# Shaping a nanobody against Coenzyme PQQ synthesis protein D

The nanobody covers a surface of Coenzyme PQQ synthesis protein D made of strands, adjoining loops and neighbouring helices. All structures and binding outcomes here come from computation, not measurement.

Target sequence: MDNQKIYLKNPSVVCTELEDGAVLLNLDTKYYYSLNETGLRIWQIMDECRSSLEVAERLANEYEVSVERARESVERLIGELEKEGLIITKKGGD

Starting nanobody: QLQLVESGGGLVQAGGSMRLSCAASGSVSSGLSGWHRQAPGKQRELVAAIIGGRTIYDDSVKGRFTISRDNTKNTVYLQMNSLKVEDTAVYYCARHDFSFGLGPPYWGQGTQVTVSS

Structure prediction before any mutation:
Amino acid sequence: MDNQKIYLKNPSVVCTELEDGAVLLNLDTKYYYSLNETGLRIWQIMDECRSSLEVAERLANEYEVSVERARESVERLIGELEKEGLIITKKGGD
Amino acid sequence: QLQLVESGGGLVQAGGSMRLSCAASGSVSSGLSGWHRQAPGKQRELVAAIIGGRTIYDDSVKGRFTISRDNTKNTVYLQMNSLKVEDTAVYYCARHDFSFGLGPPYWGQGTQVTVSS
Repeated sequence: MDNQKIYLKNPSVVCTELEDGAVLLNLDTKYYYSLNETGLRIWQIMDECRSSLEVAERLANEYEVSVERARESVERLIGELEKEGLIITKKGGD
Repeated sequence: QLQLVESGGGLVQAGGSMRLSCAASGSVSSGLSGWHRQAPGKQRELVAAIIGGRTIYDDSVKGRFTISRDNTKNTVYLQMNSLKVEDTAVYYCARHDFSFGLGPPYWGQGTQVTVSS
């Protein structure tokens, strides 16, 4: 099976919670990004879980949706976060 | 769908003042707005932002620039006082709508500010 990826938040990124979501600010690039409410919740779960599957299982339980639906949302967001450098990926054990 | 109208730029002498405006013609978050600038040969950089109830300023403009908003006009302003030649840049408004899980800002078209000595 494929390598397990470990996701770490970029230490230069600050999250500020707002009424309708959150802002991620990269202190190195000075770019900032909006997160909607679901995006914020995924971001918060990533403090407790380091893989996309673990995050998706947690999100599915909290939102009472299928793991498959949660995984689509989580993997999309994680891919976008990685593309923008807001998280750092490392390979775990093979 | 979202349209941003920036105004207020131009030529000004050092020590002068100028106010930039950015009006949005669509749904944007009232909790996140900003101004960035790009000088020739440099990367676009943050000048000022409103994030929730807080304002953030680049150190080079603190005490001289003020960001504010008028939510009834869906407009964000940048008041620039005591302008210096090094403030010369294209200034870009940044707005957000929070409709995506992760969203980059919507940028204005850019407004040239030129400070002459």

Numbering is sequential along each chain, not by an antibody scheme. Initially, the binder's CDR3 loop hydrogen-bonds to target Ser34 and Asn36, while CDR1, CDR2 and framework residues rest on the strands. Each mutant is built from and compared with the baseline, the best design so far. Mutations are always in the binder.

## 1. Ser99 to Glu

Problem: Ser99 in CDR3 grazes Asn36 in a target loop. What does Glu do here?

Solution: Predicted binding is far weaker, and no reliable complex emerges. The longer, charged side chain may be hard to accommodate.

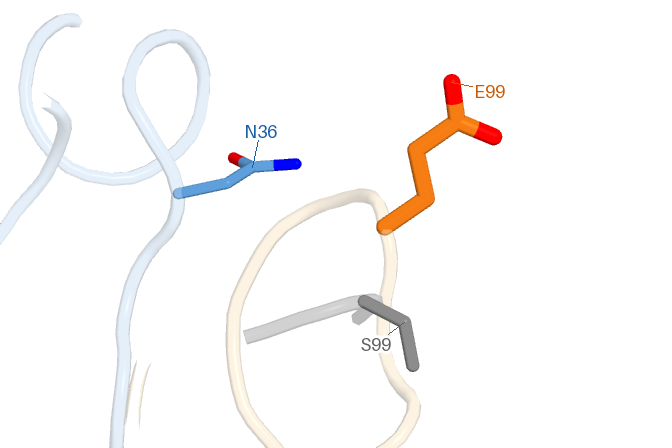
Ser99 to Glu near target Asn36, with the old side chain gray, the new one orange and the target blue. The close-ups each come from a single predicted structure, whose polar contacts are dashed; the description keeps to bonds found in a majority of the models.

## 2. Ala94 to Trp

Problem: Ala94, at the base of CDR3, lightly touches Tyr32 on a target strand. How does Trp fare?

Solution: The mutant ranks far lower. Its placement is uncertain, possibly because the large indole lacks room.

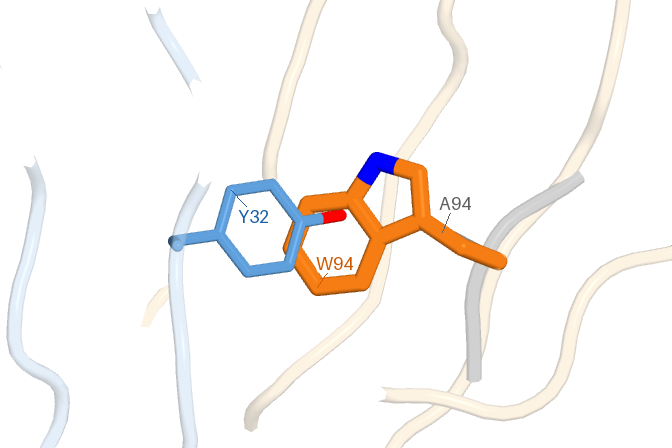
Ala94 to Trp, overlaid on the earlier pose, with target Tyr32.

## 3. Phe100 to Lys

Problem: Phe100 in CDR3 hydrogen-bonds through its backbone to target Asn36. What happens with Lys?

Solution: Predicted binding is stronger, and Lys100 joins the baseline. The backbone bonds persist, while binder His36 loses contact with target Tyr32. These contacts do not explain the gain; an exposed position may simply suit Lys better.

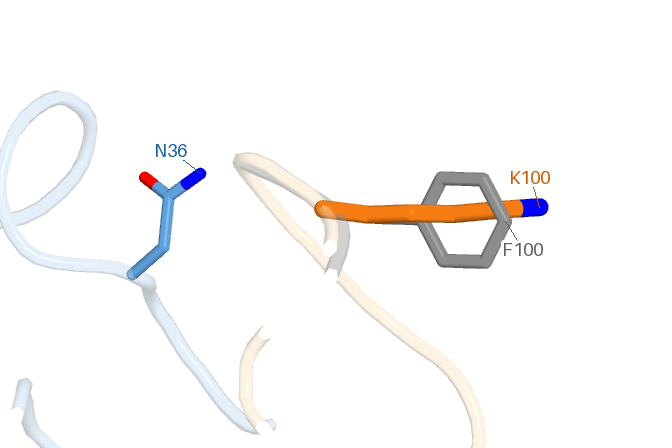
Phe100 to Lys beside target Asn36.

## 4. Phe98 to Tyr

Problem: Phe98 in CDR3 rests against target Leu18, Ser34, Leu35 and Asn36. How does Tyr compare?

Solution: It ranks lower, with no dependable binding arrangement. The added hydroxyl may fit poorly.

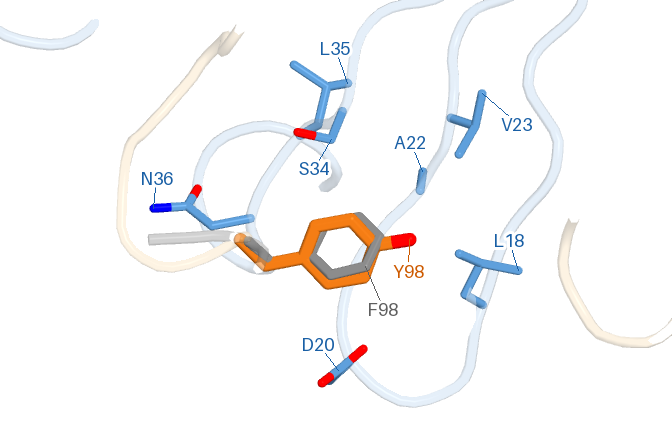
Phe98 to Tyr among target residues including Leu18, Ser34 and Asn36.

## 5. Phe98 to Met

Problem: What if flexible Met replaces Phe98 against that same target patch?

Solution: The mutation is predicted to be harmful. Met touches target Asp20 and Ser34, and binder Lys100 loses its bond to the backbone of target Asn36. The loop may settle less well in this baseline.

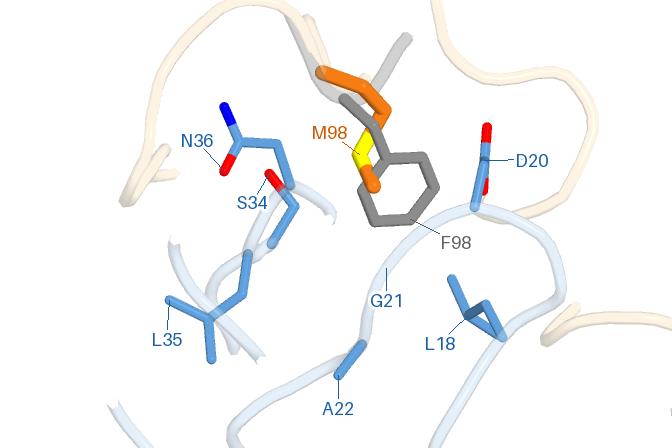
Phe98 to Met near target Leu18, Asp20, Ser34 and Asn36.

## 6. Lys100 to Gly

Problem: Lys100 holds target Asn36 through backbone hydrogen bonds. What follows a change to Gly?

Solution: Predicted binding is much weaker, and the complex is uncertain. Glycine's flexibility may loosen the loop.

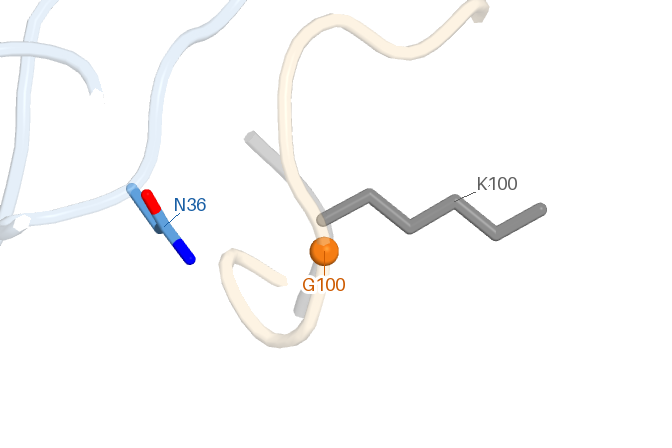
Lys100 to Gly beside target Asn36.

## 7. Lys100 to Pro

Problem: How does rigid Pro fare in place of Lys100, whose backbone bonds to target Asn36?

Solution: This mutant ranks lower. Pro only brushes Asn36, and binder Gly101 also loses its bond there, although binder Leu102 gains interactions with target Glu80 and Glu84. Proline's constrained ring and missing amide hydrogen are plausible causes.

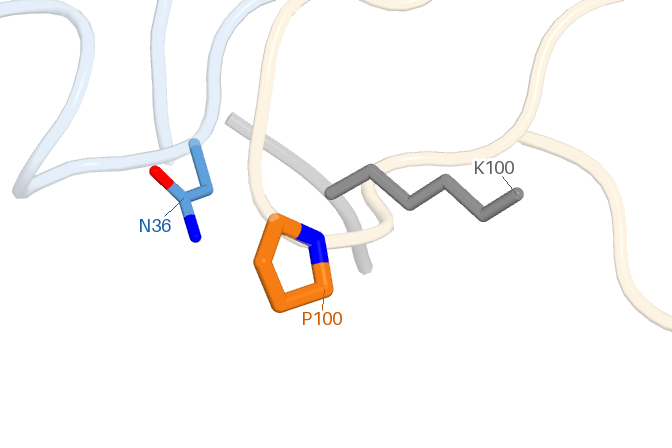
Lys100 to Pro beside target Asn36.

## 8. Gly31 to Ile, Leu32 to Tyr, His96 to Ser, Lys100 to Asn

Problem: In CDR1, Gly31 grazes target Leu18, and Leu32 contacts target Val23, Tyr32 and Ser34. In CDR3, His96 meets target Tyr32 and Ser34, and Lys100 bonds to target Asn36. What do these mutations do together?

Solution: They are predicted to be very harmful. No convincing complex forms in the model, and no single mutation can be blamed.

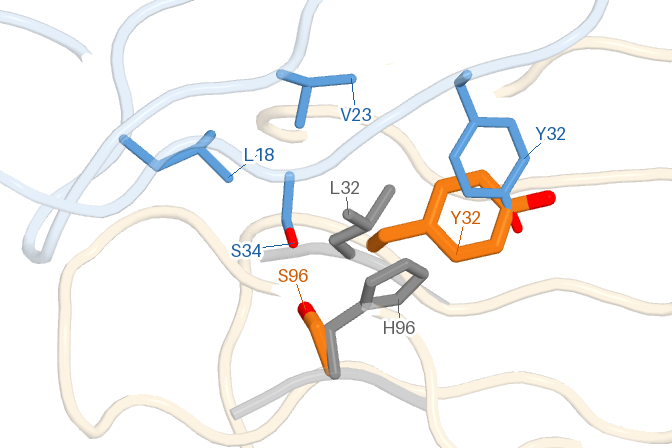
Leu32 to Tyr and His96 to Ser, overlaid on the earlier pose, with target Leu18, Val23, Tyr32 and Ser34.

## 9. Gly103 to Ser

Problem: Gly103 in CDR3 pairs backbone to backbone with target strand residue Ser34. What does Ser change?

Solution: The mutant ranks higher and becomes the baseline. The pairing survives, though another bond to Ser34 goes. Among other shifts, binder Pro104 gains contact with target Tyr33, and binder Phe98 leaves target Ser34. Ser may steady the loop.

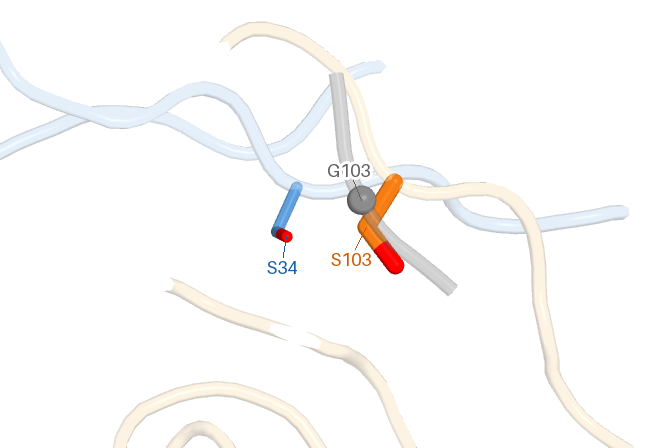
Gly103 to Ser beside target Ser34.

## 10. Gly101 to Tyr

Problem: Gly101 in CDR3 bonds to the backbone of target Asn36. What is the effect of Tyr?

Solution: Predicted binding is weaker. Tyr keeps that bond, reaches target helix residues Thr38, Ser73 and Leu77, and hydrogen-bonds to Ser73. The added contacts leave the decline unexplained.

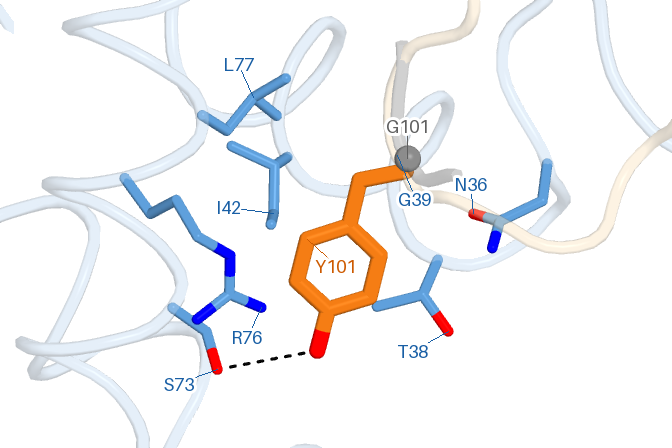
Gly101 to Tyr near target Asn36, Thr38, Ser73 and Leu77.

## 11. Leu32 to Phe, Phe98 to Ser, Pro104 to Ala, Pro105 to Ser

Problem: Leu32 lies against target Val23, Tyr32, Tyr33 and Ser34. Phe98 now only skims target Asn36, and both CDR3 prolines touch target Tyr33. How does the combination fare?

Solution: It ranks far lower and cannot be placed reliably. Losing the prolines may relax the loop, but the individual effects cannot be separated.

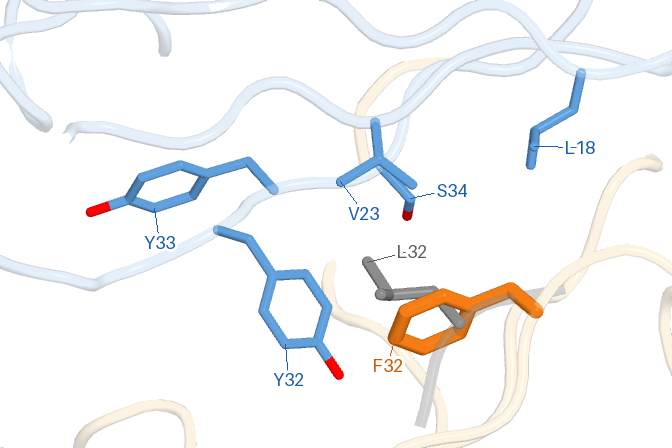
Leu32 to Phe near target Val23, Tyr32, Tyr33 and Ser34.

## 12. Leu102 to Ile

Problem: Leu102 in CDR3 nestles between strand and helix, among target Tyr33, Leu35, Glu80, Leu81 and Leu86. How does its isomer Ile compare?

Solution: Predicted binding is far weaker, with no trustworthy pose. This largely hydrophobic pocket may not accept branching nearer the backbone.

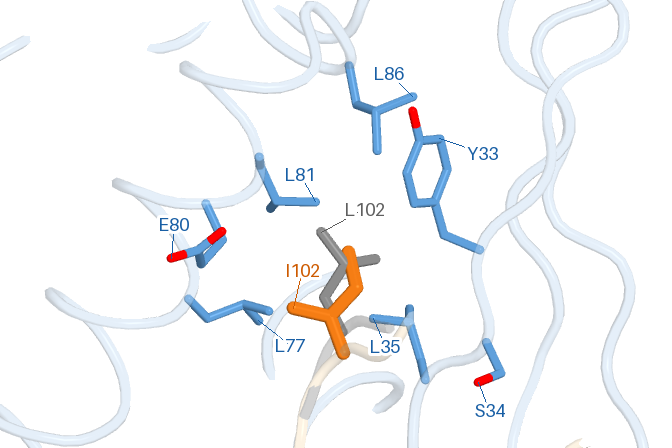
Leu102 to Ile among target Tyr33, Leu35, Leu81 and Leu86.

## 13. Lys100 to Ala

Problem: Lys100 still makes a backbone hydrogen bond to target Asn36. What happens with Ala?

Solution: The mutant ranks lower. Ala keeps that interaction and adds pairing with the Asn36 backbone, so these bonds do not explain the loss. Lysine's length or charge may matter.

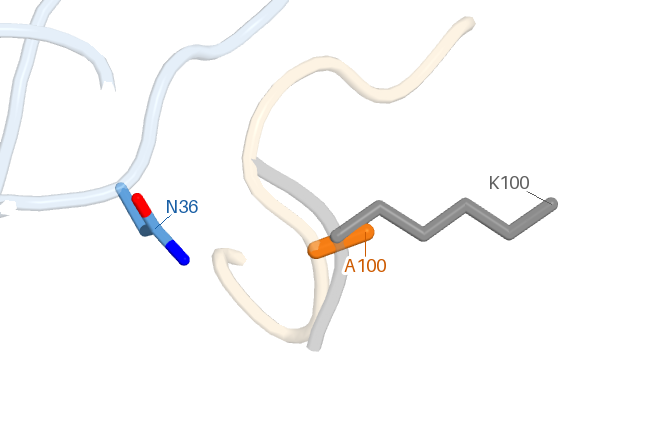
Lys100 to Ala beside target Asn36.

## 14. Phe98 to Met

Problem: With Ser103 in the binder, Phe98 hardly reaches target Asn36. What does Met do in this setting?

Solution: It is predicted to be helpful and enters the baseline. Met sits against Asn36. The same mutation ranks lower with Gly103 in mutant 5, which suggests that Ser103 changes what fits here.

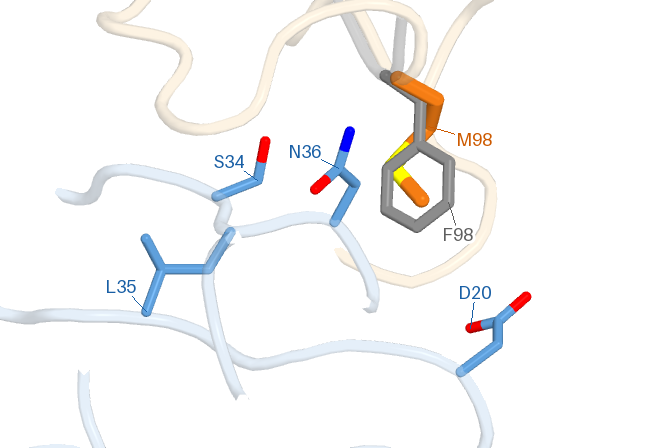
Phe98 to Met near target Asp20, Ser34, Leu35 and Asn36.

## 15. Ser103 to Asp

Problem: Ser103 pairs with the backbone of target Ser34. How does Asp fare?

Solution: Predicted binding is much weaker, and the pose is unresolved. A carboxylate may be costly to bury against the strand.

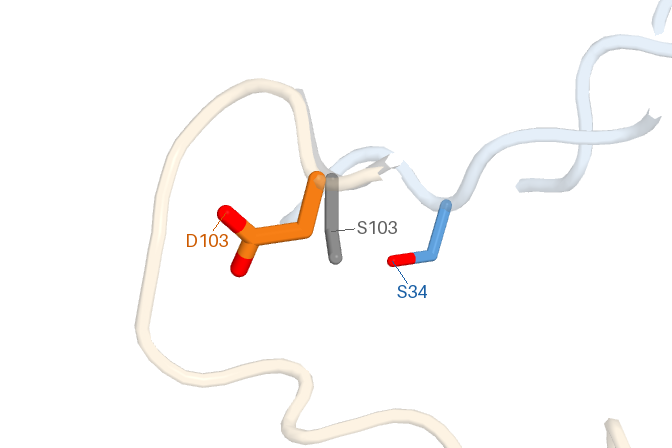
Ser103 to Asp beside target Ser34.

## 16. His96 to Asn

Problem: His96 leans on target Ser34. What results from Asn?

Solution: The mutant ranks far lower. Asn still touches Ser34, but binder Met98 shifts from target Asn36 to Ser34, and binder Leu32 loses target Tyr33. The cost may lie in such rearrangements.

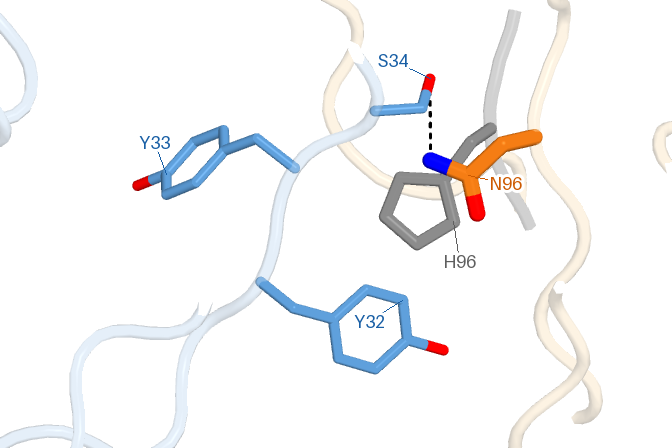
His96 to Asn with target Tyr32, Tyr33 and Ser34.

## 17. Asp97 to Thr

Problem: Asp97 in CDR3 makes marginal contact with target Ser34. What does Thr do?

Solution: The mutation is predicted to be harmful. Thr's contact is equally marginal, so the interface offers no explanation.

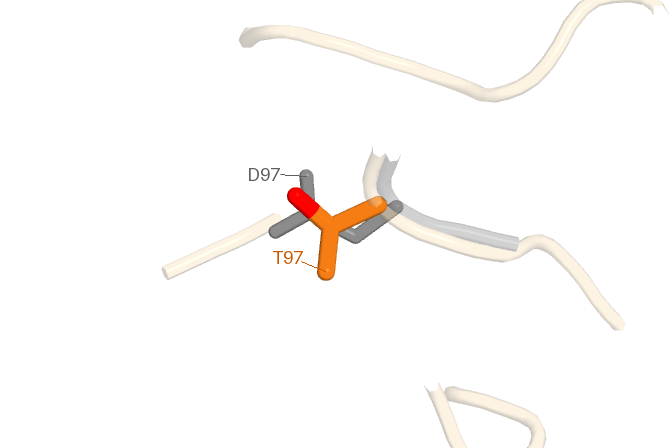
Asp97 to Thr, with no target residue close enough to draw.

## 18. Leu32 to Met

Problem: Leu32 covers target Val23, Tyr32, Tyr33 and Ser34. How does unbranched Met compare?

Solution: Predicted binding is far weaker. Met keeps all but the Ser34 contact, a small change for so large a drop. Its flexibility may add a cost.

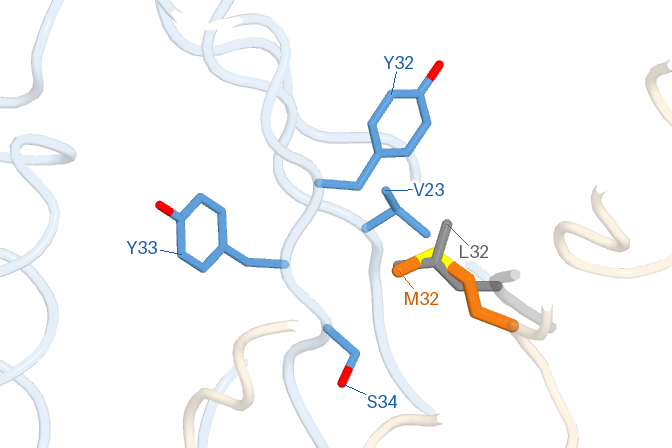
Leu32 to Met with target Val23, Tyr32, Tyr33 and Ser34.

## 19. Leu32 to Val, His96 to Asn, Asp97 to Thr, Gly101 to Glu

Problem: Leu32 covers the same strand patch, His96 touches target Ser34, Asp97 grazes it, and Gly101 bonds to target Asn36. What do these mutations do together?

Solution: The mutant ranks higher and becomes the baseline. Val32 contacts target Val23 and Tyr32, Asn96 meets target Tyr32 and Ser34, and Thr97's backbone bonds to target Ser34. Glu101 keeps the backbone bond, rests on target Thr38 and Gly39, and forms a salt bridge with target Arg76. That charge pair may help, but no mutation can be credited separately. Notably, Asn96 and Thr97 each rank lower alone.

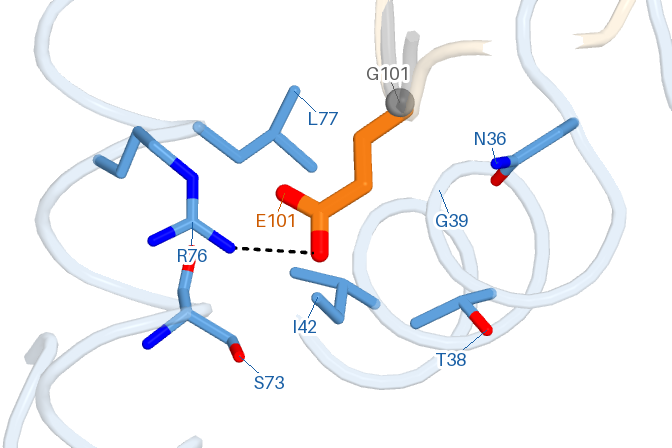
Gly101 to Glu near target Asn36, Thr38, Gly39 and Arg76.

## The resulting design

Mutant 19 is the best overall, with predicted binding far stronger than at the start. It carries Val32, Asn96, Thr97, Met98, Lys100, Glu101 and Ser103.

Final nanobody: QLQLVESGGGLVQAGGSMRLSCAASGSVSSGVSGWHRQAPGKQRELVAAIIGGRTIYDDSVKGRFTISRDNTKNTVYLQMNSLKVEDTAVYYCARNTMSKELSPPYWGQGTQVTVSS

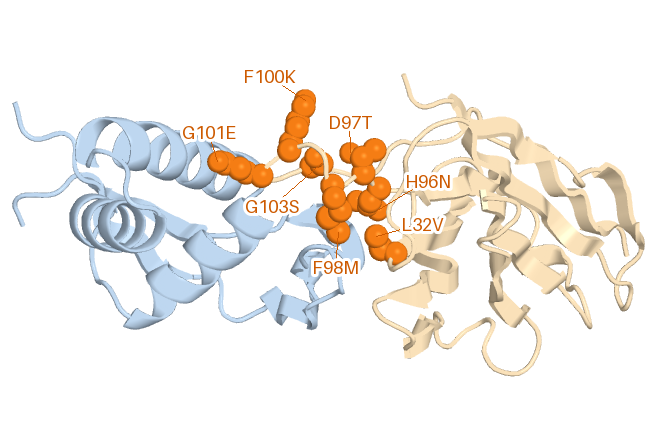
The final complex, with the target pale blue, the binder pale orange and changed side chains as orange spheres.

## What this target wants

The predictions favor a CDR3 whose backbone bonds to target Asn36 through positions 100 and 101, and to target Ser34 through 97 and 103. Among the residues tried, they prefer Lys at 100 and small, neutral Ser at 103, with flexible Met at 98 once Ser103 is present. Binder Leu102 fills the hydrophobic pocket, and Pro104 and Pro105 rest on target Tyr33 and Tyr32.

Compact, hydrophobic Val32, polar Asn96 and Thr97, and acidic Glu101 facing target Arg76 are favored as a set.

In the binder, the predictions argue against Trp at 94, Tyr at 98 or 101, acidic residues at 99 or 103, and Gly, Pro or Ala at 100. Even conservative swaps, such as Ile at 102 or Met at 32, sharply weaken predicted binding.